Biochemist: A binder has to displace water from a surface where greasy and charged side chains sit close together. How does that work out on this bacterial DUF1841 family protein?

The target is: MAEEQQLTPALLAGLWKDLKEERPSQDDALAAFQKFMLLHEDMHGIWDRLLDDPNTPVEVNGENVLLHIAMDVACEKSLQKNEPGGIQAVFAALVQGGFEAGHAFHVVQQAMMHEFLTAASQNQEMSLDGYLTRAREYGKQAIEQGPPPPEA

The starting minibinder, of 92 residues, is: RSSEALERFMREVDERLLRRIRRFYRRYGYRRRRRRRRRELRRIVRRALALARVMYQLFGYFPGDDGTTFEKIIAIIVSYFLDRQLRKLLRQ

Structural biologist: Every structure and binding effect here is inferred by computation, not measured. Each trial makes replacements in the parent, meaning the best binder so far.

Biochemist: Take arginine 53 to methionine, phenylalanine 70 to glutamine, lysine 72 to arginine and isoleucine 77 to leucine. Which binds more strongly, variant or parent?

Structural biologist: The parent, by prediction. In its third helix, Phe70 and Ile77 rest against target Lys77 and Leu66. Polar glutamine may give up useful packing, but the variant cannot be placed reliably.

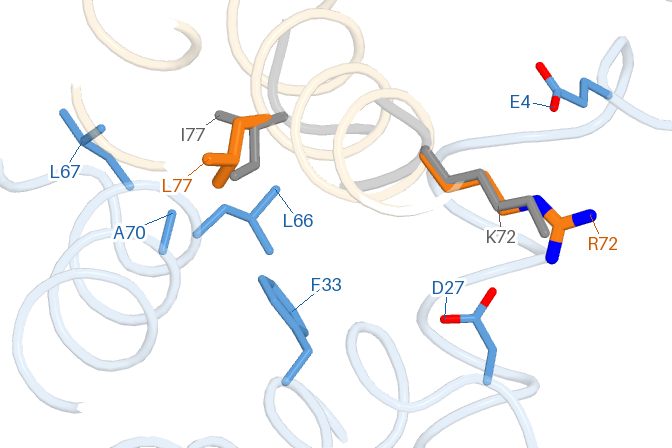
Isoleucine 77 to leucine and lysine 72 to arginine, overlaid on the parent's pose near target Leu66 and Asp27, with old side chains gray, new ones orange and target residues blue. Dashes in these pictures mark polar contacts in a single prediction; the text counts only contacts that most of the models share.

Biochemist: Should I worry about lysine 72 to glutamine with isoleucine 76 to alanine?

Structural biologist: Yes, predicted binding is far worse. The parent's Lys72 forms a salt bridge with target Asp27, and its Ile76 covers target Leu11. Charge and nonpolar bulk disappear together, and the new arrangement is uncertain.

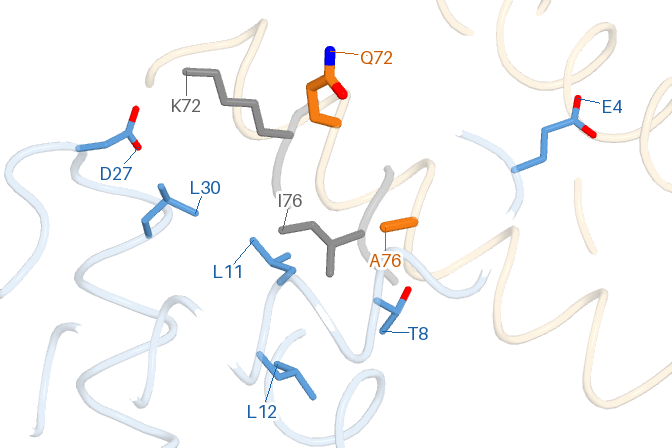
Isoleucine 76 to alanine and lysine 72 to glutamine, with target Leu11 and Asp27.

Biochemist: What do arginine 20 to serine and tyrosine 61 to valine do to affinity?

Structural biologist: They are predicted to lower it. Binder Arg20 only grazes the target, while Tyr61, in the second helix, lies against target Leu128. Valine may be too short to reach, though no dependable pose confirms that.

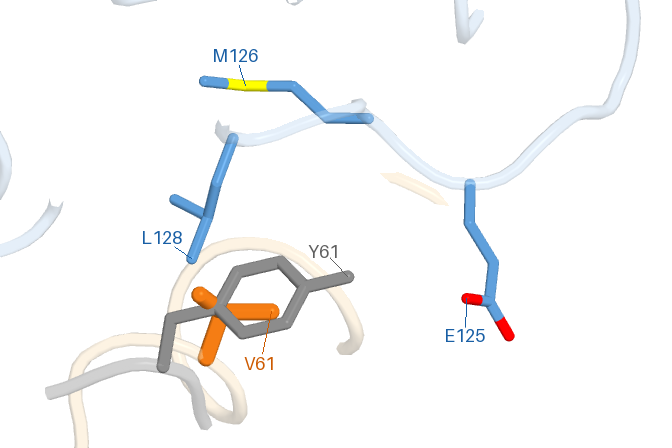
Tyrosine 61 to valine, with target Glu125, Met126 and Leu128.

Biochemist: Is affinity gained or lost with tyrosine 61 to histidine, phenylalanine 62 to leucine, isoleucine 76 to alanine and tyrosine 80 to methionine?

Structural biologist: The computed loss is large. These side chains all shrink, plausibly loosening packing around target Leu128, Met112, Leu11 and Val58 respectively. The variant's own contacts are unresolved.

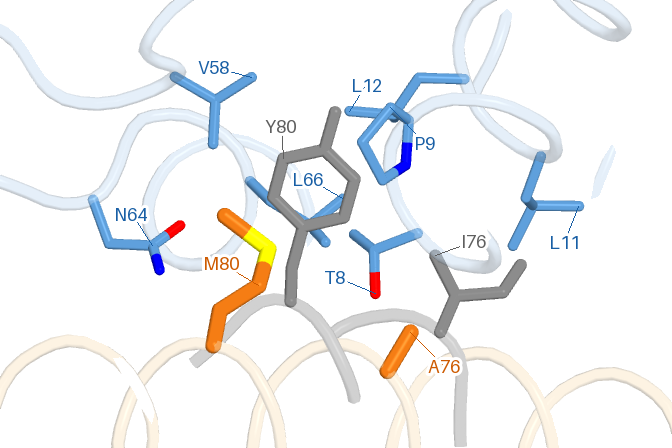
Tyrosine 80 to methionine and isoleucine 76 to alanine, with target Leu11, Val58 and Leu66.

Biochemist: How does leucine 58 to valine with phenylalanine 62 to lysine rank against the parent?

Structural biologist: The parent is predicted to bind more strongly. Its Leu58 and Phe62 both meet target Met112. Shortening one and charging the other probably suits that greasy neighbour poorly, but no trustworthy pose emerges.

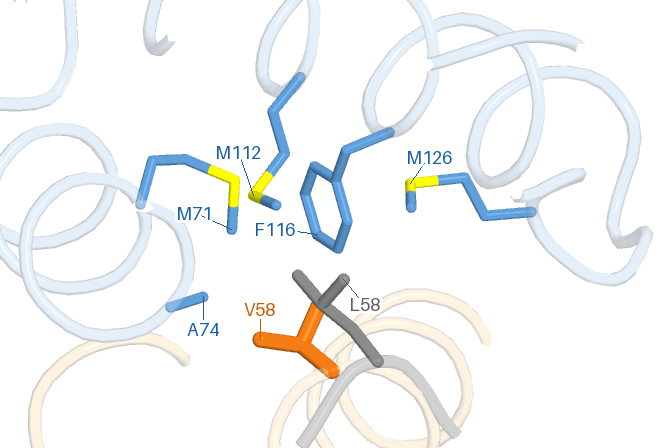
Leucine 58 to valine, overlaid on the parent's pose near target Met71, Met112 and Met126.

Biochemist: Could arginine 16 to glutamine, threonine 69 to glutamate, phenylalanine 70 to tryptophan and isoleucine 76 to leucine wreck binding?

Structural biologist: No, predicted binding improves greatly, and this becomes the parent. Binder Trp70 lies on target Ala29, Ala70 and Val73, whereas phenylalanine meets Lys77. Binder Leu76 trades target Leu11 for Leu7, Thr8, Leu12 and Leu66. Broader nonpolar packing seems to outweigh the electrostatic costs: binder Gln16 gives up a salt bridge to target Glu4 while touching Leu7, and binder Glu69 approaches the like-charged target Asp27.

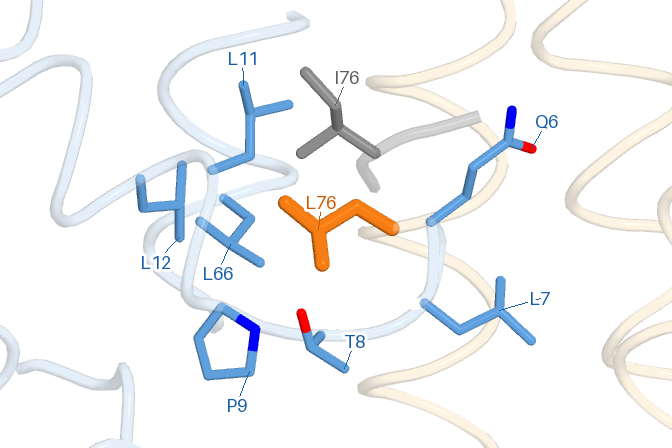
Isoleucine 76 to leucine, with target Leu7, Thr8, Leu12 and Leu66.

Biochemist: What happens to affinity with tyrosine 80 to alanine and arginine 87 to glutamate?

Structural biologist: It falls sharply in the prediction. Binder Tyr80 covers target Val58 and Leu66, which alanine scarcely reaches. Binder position 87 has no lasting contact either way, but its charge reversal could matter near an acidic target, so the ring alone cannot be blamed.

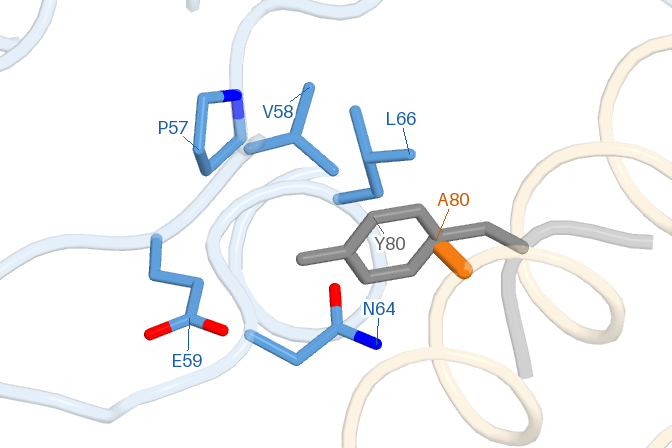
Tyrosine 80 to alanine, with target Val58, Asn64 and Leu66.

Biochemist: Do isoleucine 77 to arginine, serine 79 to glutamine, arginine 84 to phenylalanine and arginine 87 to alanine bring a gain or a loss?

Structural biologist: A large predicted loss. The parent's Ile77 sits against target Leu66 and Leu67, and its Arg84 pairs with target Glu59. Putting charge beside leucines while removing a salt bridge is probably costly, though the variant's placement is unclear.

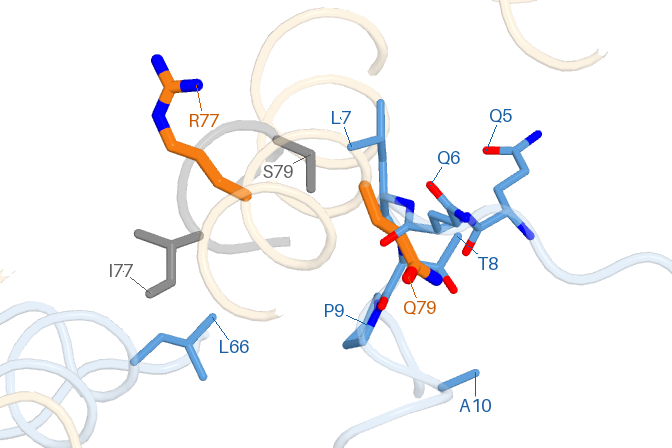
Isoleucine 77 to arginine and serine 79 to glutamine, overlaid on the parent's pose near target Leu7 and Leu66.

Biochemist: Rank arginine 23 to threonine, proline 63 to glutamine, isoleucine 73 to methionine and arginine 87 to histidine against the parent.

Structural biologist: The parent is modelled as stronger. Binder Gln63 loses proline's close fit against target Val73 and Lys77, and binder Met73 keeps target Phe33 but loses Leu30. Thinner packing may explain it, since the other replaced positions stay off the interface.

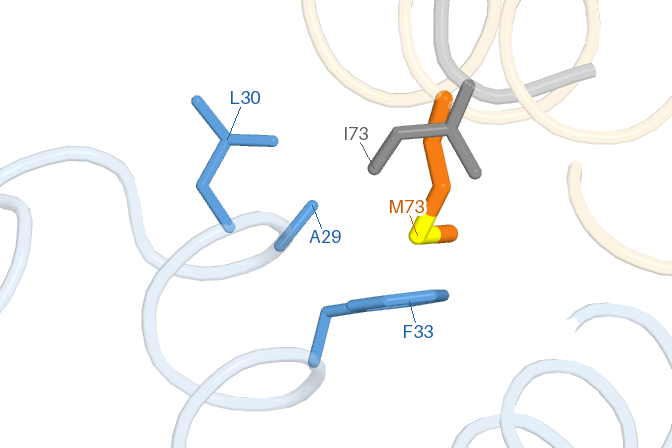
Isoleucine 73 to methionine, with target Ala29, Leu30 and Phe33.

Biochemist: Is there reason to fear phenylalanine 62 to tyrosine, proline 63 to leucine, phenylalanine 81 to tyrosine and arginine 91 to alanine?

Structural biologist: No, binding is expected to strengthen, and all are carried forward. Binder Tyr62 retains much of the ring's packing and hydrogen-bonds to the backbone of target Glu83, while its own backbone bonds to target Lys81. Those bonds may help. Binder Leu63 keeps proline's partners, and positions 81 and 91 make no persistent contact.

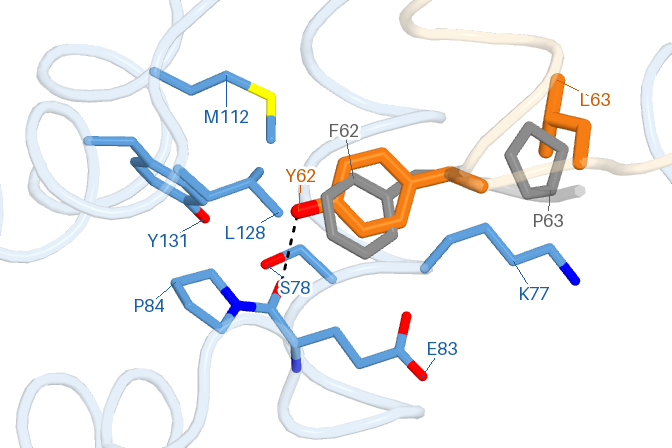
Phenylalanine 62 to tyrosine and proline 63 to leucine, with target Lys77, Glu83 and Met112.

Biochemist: How does affinity respond to glutamine 16 to asparagine, arginine 47 to lysine, phenylalanine 59 to tyrosine and tyrosine 62 to phenylalanine?

Structural biologist: Predicted affinity is about unchanged, so the parent stays. Binder Phe62 loses the bond to target Glu83, while binder Tyr59 gains one to the backbone of target Ala70. The lost and gained hydroxyls may offset each other.

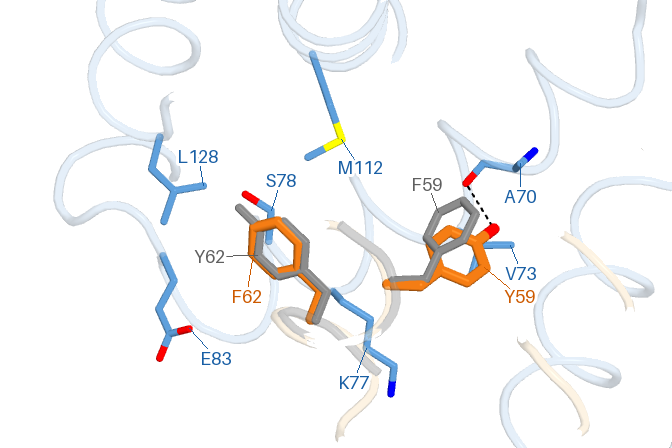
Tyrosine 62 to phenylalanine and phenylalanine 59 to tyrosine, with target Ala70 and Glu83.

Biochemist: Does tyrosine 61 to leucine with tyrosine 62 to lysine gain or lose affinity?

Structural biologist: It loses a great deal, by prediction. The parent's tyrosines both hydrogen-bond to target Glu83 and between them cover Met112 and Leu128. Neither replacement holds a contact, and the binder sits differently, suggesting that these rings help anchor it.

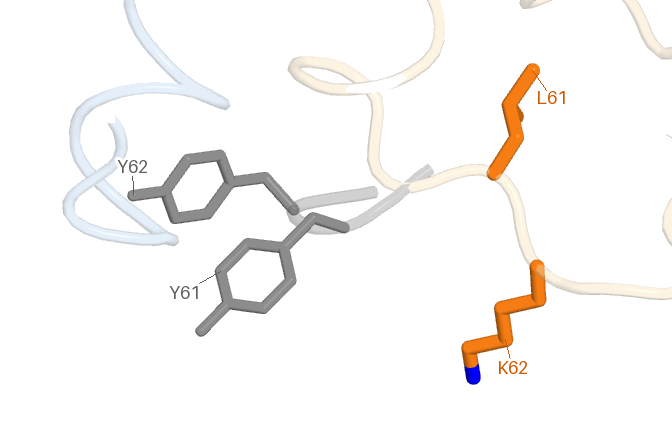
Tyrosine 62 to lysine and tyrosine 61 to leucine, with the parent overlaid on the new pose and no target residue near enough to draw.

Biochemist: Which is stronger, the parent or arginine 47 to tyrosine with lysine 72 to glutamate?

Structural biologist: The variant is predicted to be stronger and becomes the parent. Binder Tyr47 settles on target Ala120 and Ser121, where arginine has no stable contact. Binder Glu72 rests against target Leu11, which lysine only brushes, and this parent has no bridge from Lys72 to target Asp27 to lose. Either addition to the packing could contribute.

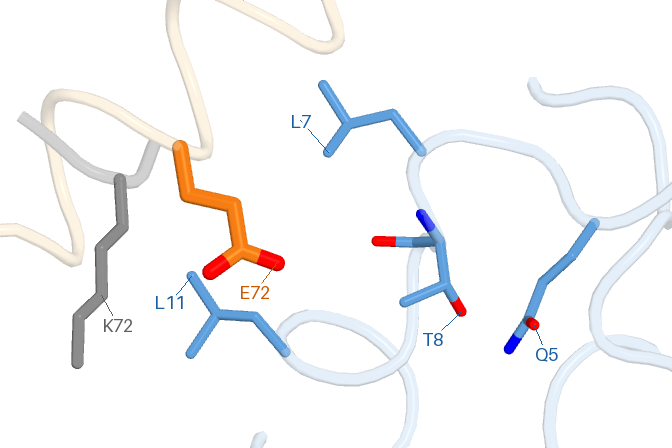
Lysine 72 to glutamate, with target Leu7 and Leu11.

Biochemist: Should methionine 55 to leucine with tyrosine 80 to alanine worry me?

Structural biologist: No, modelled binding is about the same, and the parent stays. Binder Ala80 again largely releases target Val58 and Leu66, while binder Leu55 keeps target Phe116 and adds Leu67. Either leucine compensates, or the ring matters less than the earlier trial suggests.

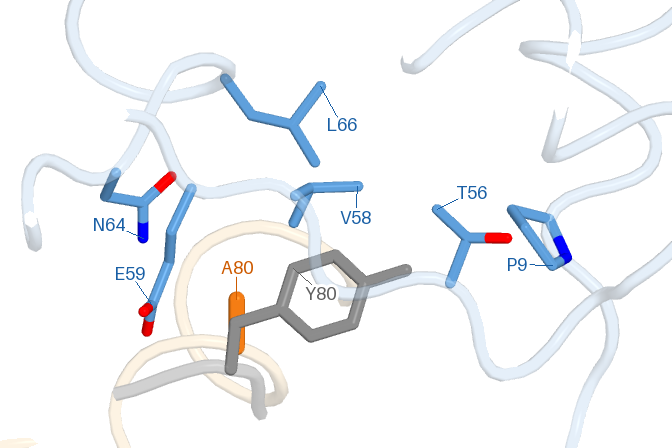
Tyrosine 80 to alanine, with target Val58, Glu59 and Leu66.

Biochemist: Tell me what glutamate 15 to arginine and isoleucine 77 to threonine do.

Structural biologist: They leave computed affinity roughly unchanged and are not kept. Binder position 15 is off the interface. Threonine, branched like isoleucine, preserves packing with target Leu66 and Leu67 and the backbone bond to Asn64, which may explain the tolerance.

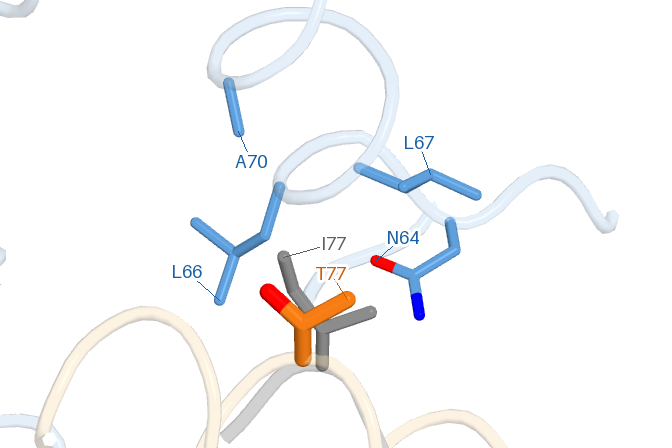
Isoleucine 77 to threonine, with target Asn64, Leu66 and Leu67.

Biochemist: Is glutamine 57 to asparagine with leucine 76 to tryptophan a gain or a loss?

Structural biologist: Neither, by prediction, so the parent stands. Binder Asn57 keeps the hydrogen bond to target Glu125. Binder Trp76 retains target Leu12 and exchanges Leu7 and Pro9 for Thr8 and Leu66, so extra bulk apparently fits without clear benefit.

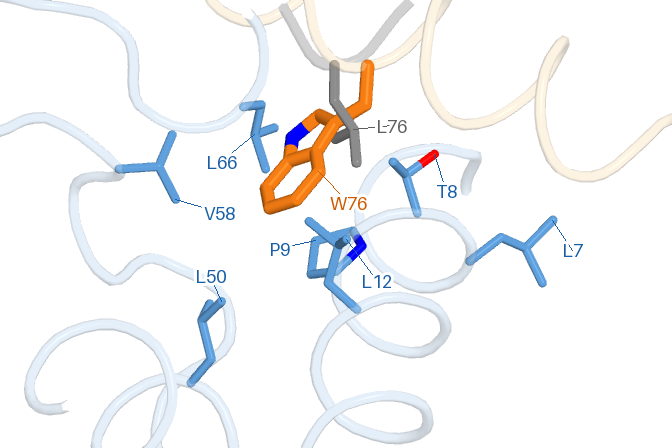
Leucine 76 to tryptophan, with target Thr8, Leu12 and Leu66.

Biochemist: How does tyrosine 62 to phenylalanine with isoleucine 73 to serine compare with the parent?

Structural biologist: The parent is expected to bind more strongly. Binder Ser73 leaves target Leu11 and Phe33 and bonds to the backbone of Leu7, while binder Phe62 loses the bond to target Glu83. Phenylalanine is tolerated there in another combination, so I suspect the serine, though nothing isolates it.

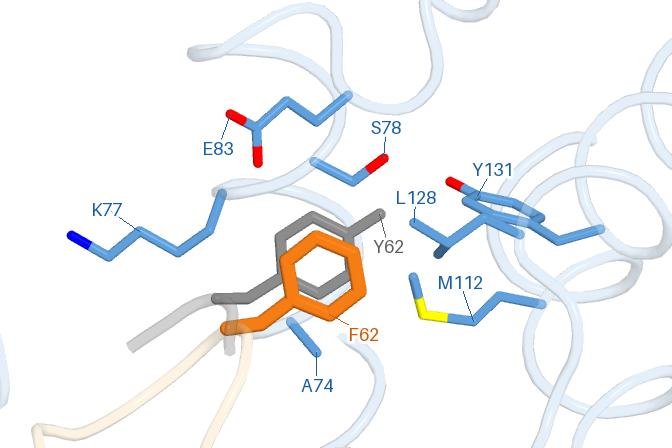
Tyrosine 62 to phenylalanine, with target Glu83, Met112 and Leu128.

Biochemist: Which design comes out best overall?

Structural biologist: The current parent, predicted to bind far better than the start, with a confidently modelled interface. It carries Gln16, Tyr47, Tyr62, Leu63, Glu69, Trp70, Glu72, Leu76, Tyr81 and Ala91.

Its sequence is: RSSEALERFMREVDEQLLRRIRRFYRRYGYRRRRRRRRRELRRIVRYALALARVMYQLFGYYLGDDGTEWEEIIALIVSYYLDRQLRKLLAQ

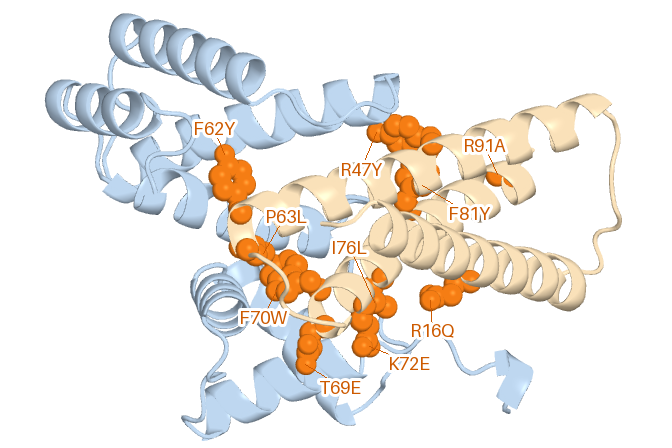
The final complex, with the target pale blue, the binder pale orange and side chains that differ from the start as orange spheres.

Biochemist: So what does this target want from a binder?

Structural biologist: The predictions favor broad nonpolar packing from the second and third helices, edged with hydrogen bonds. Replacements always come in groups, so individual preferences are inferences.

On the binder's second helix, they favor aromatic rings at 61 and 62, near target Glu83, Met112 and Leu128, and perhaps tyrosine at 47. Nonpolar binder residues at 51, 54, 55, 58, 59 and 63 cover the surface around target Phe116, Met71 and Val73. On the third helix, they favor tryptophan at 70, isoleucine at 73, leucine or tryptophan at 76, and isoleucine or threonine at 77. Binder Tyr80 can be dispensable, depending on its company.

The predictions argue against lysine at binder position 62, arginine at 77, and small side chains at 73 or 76.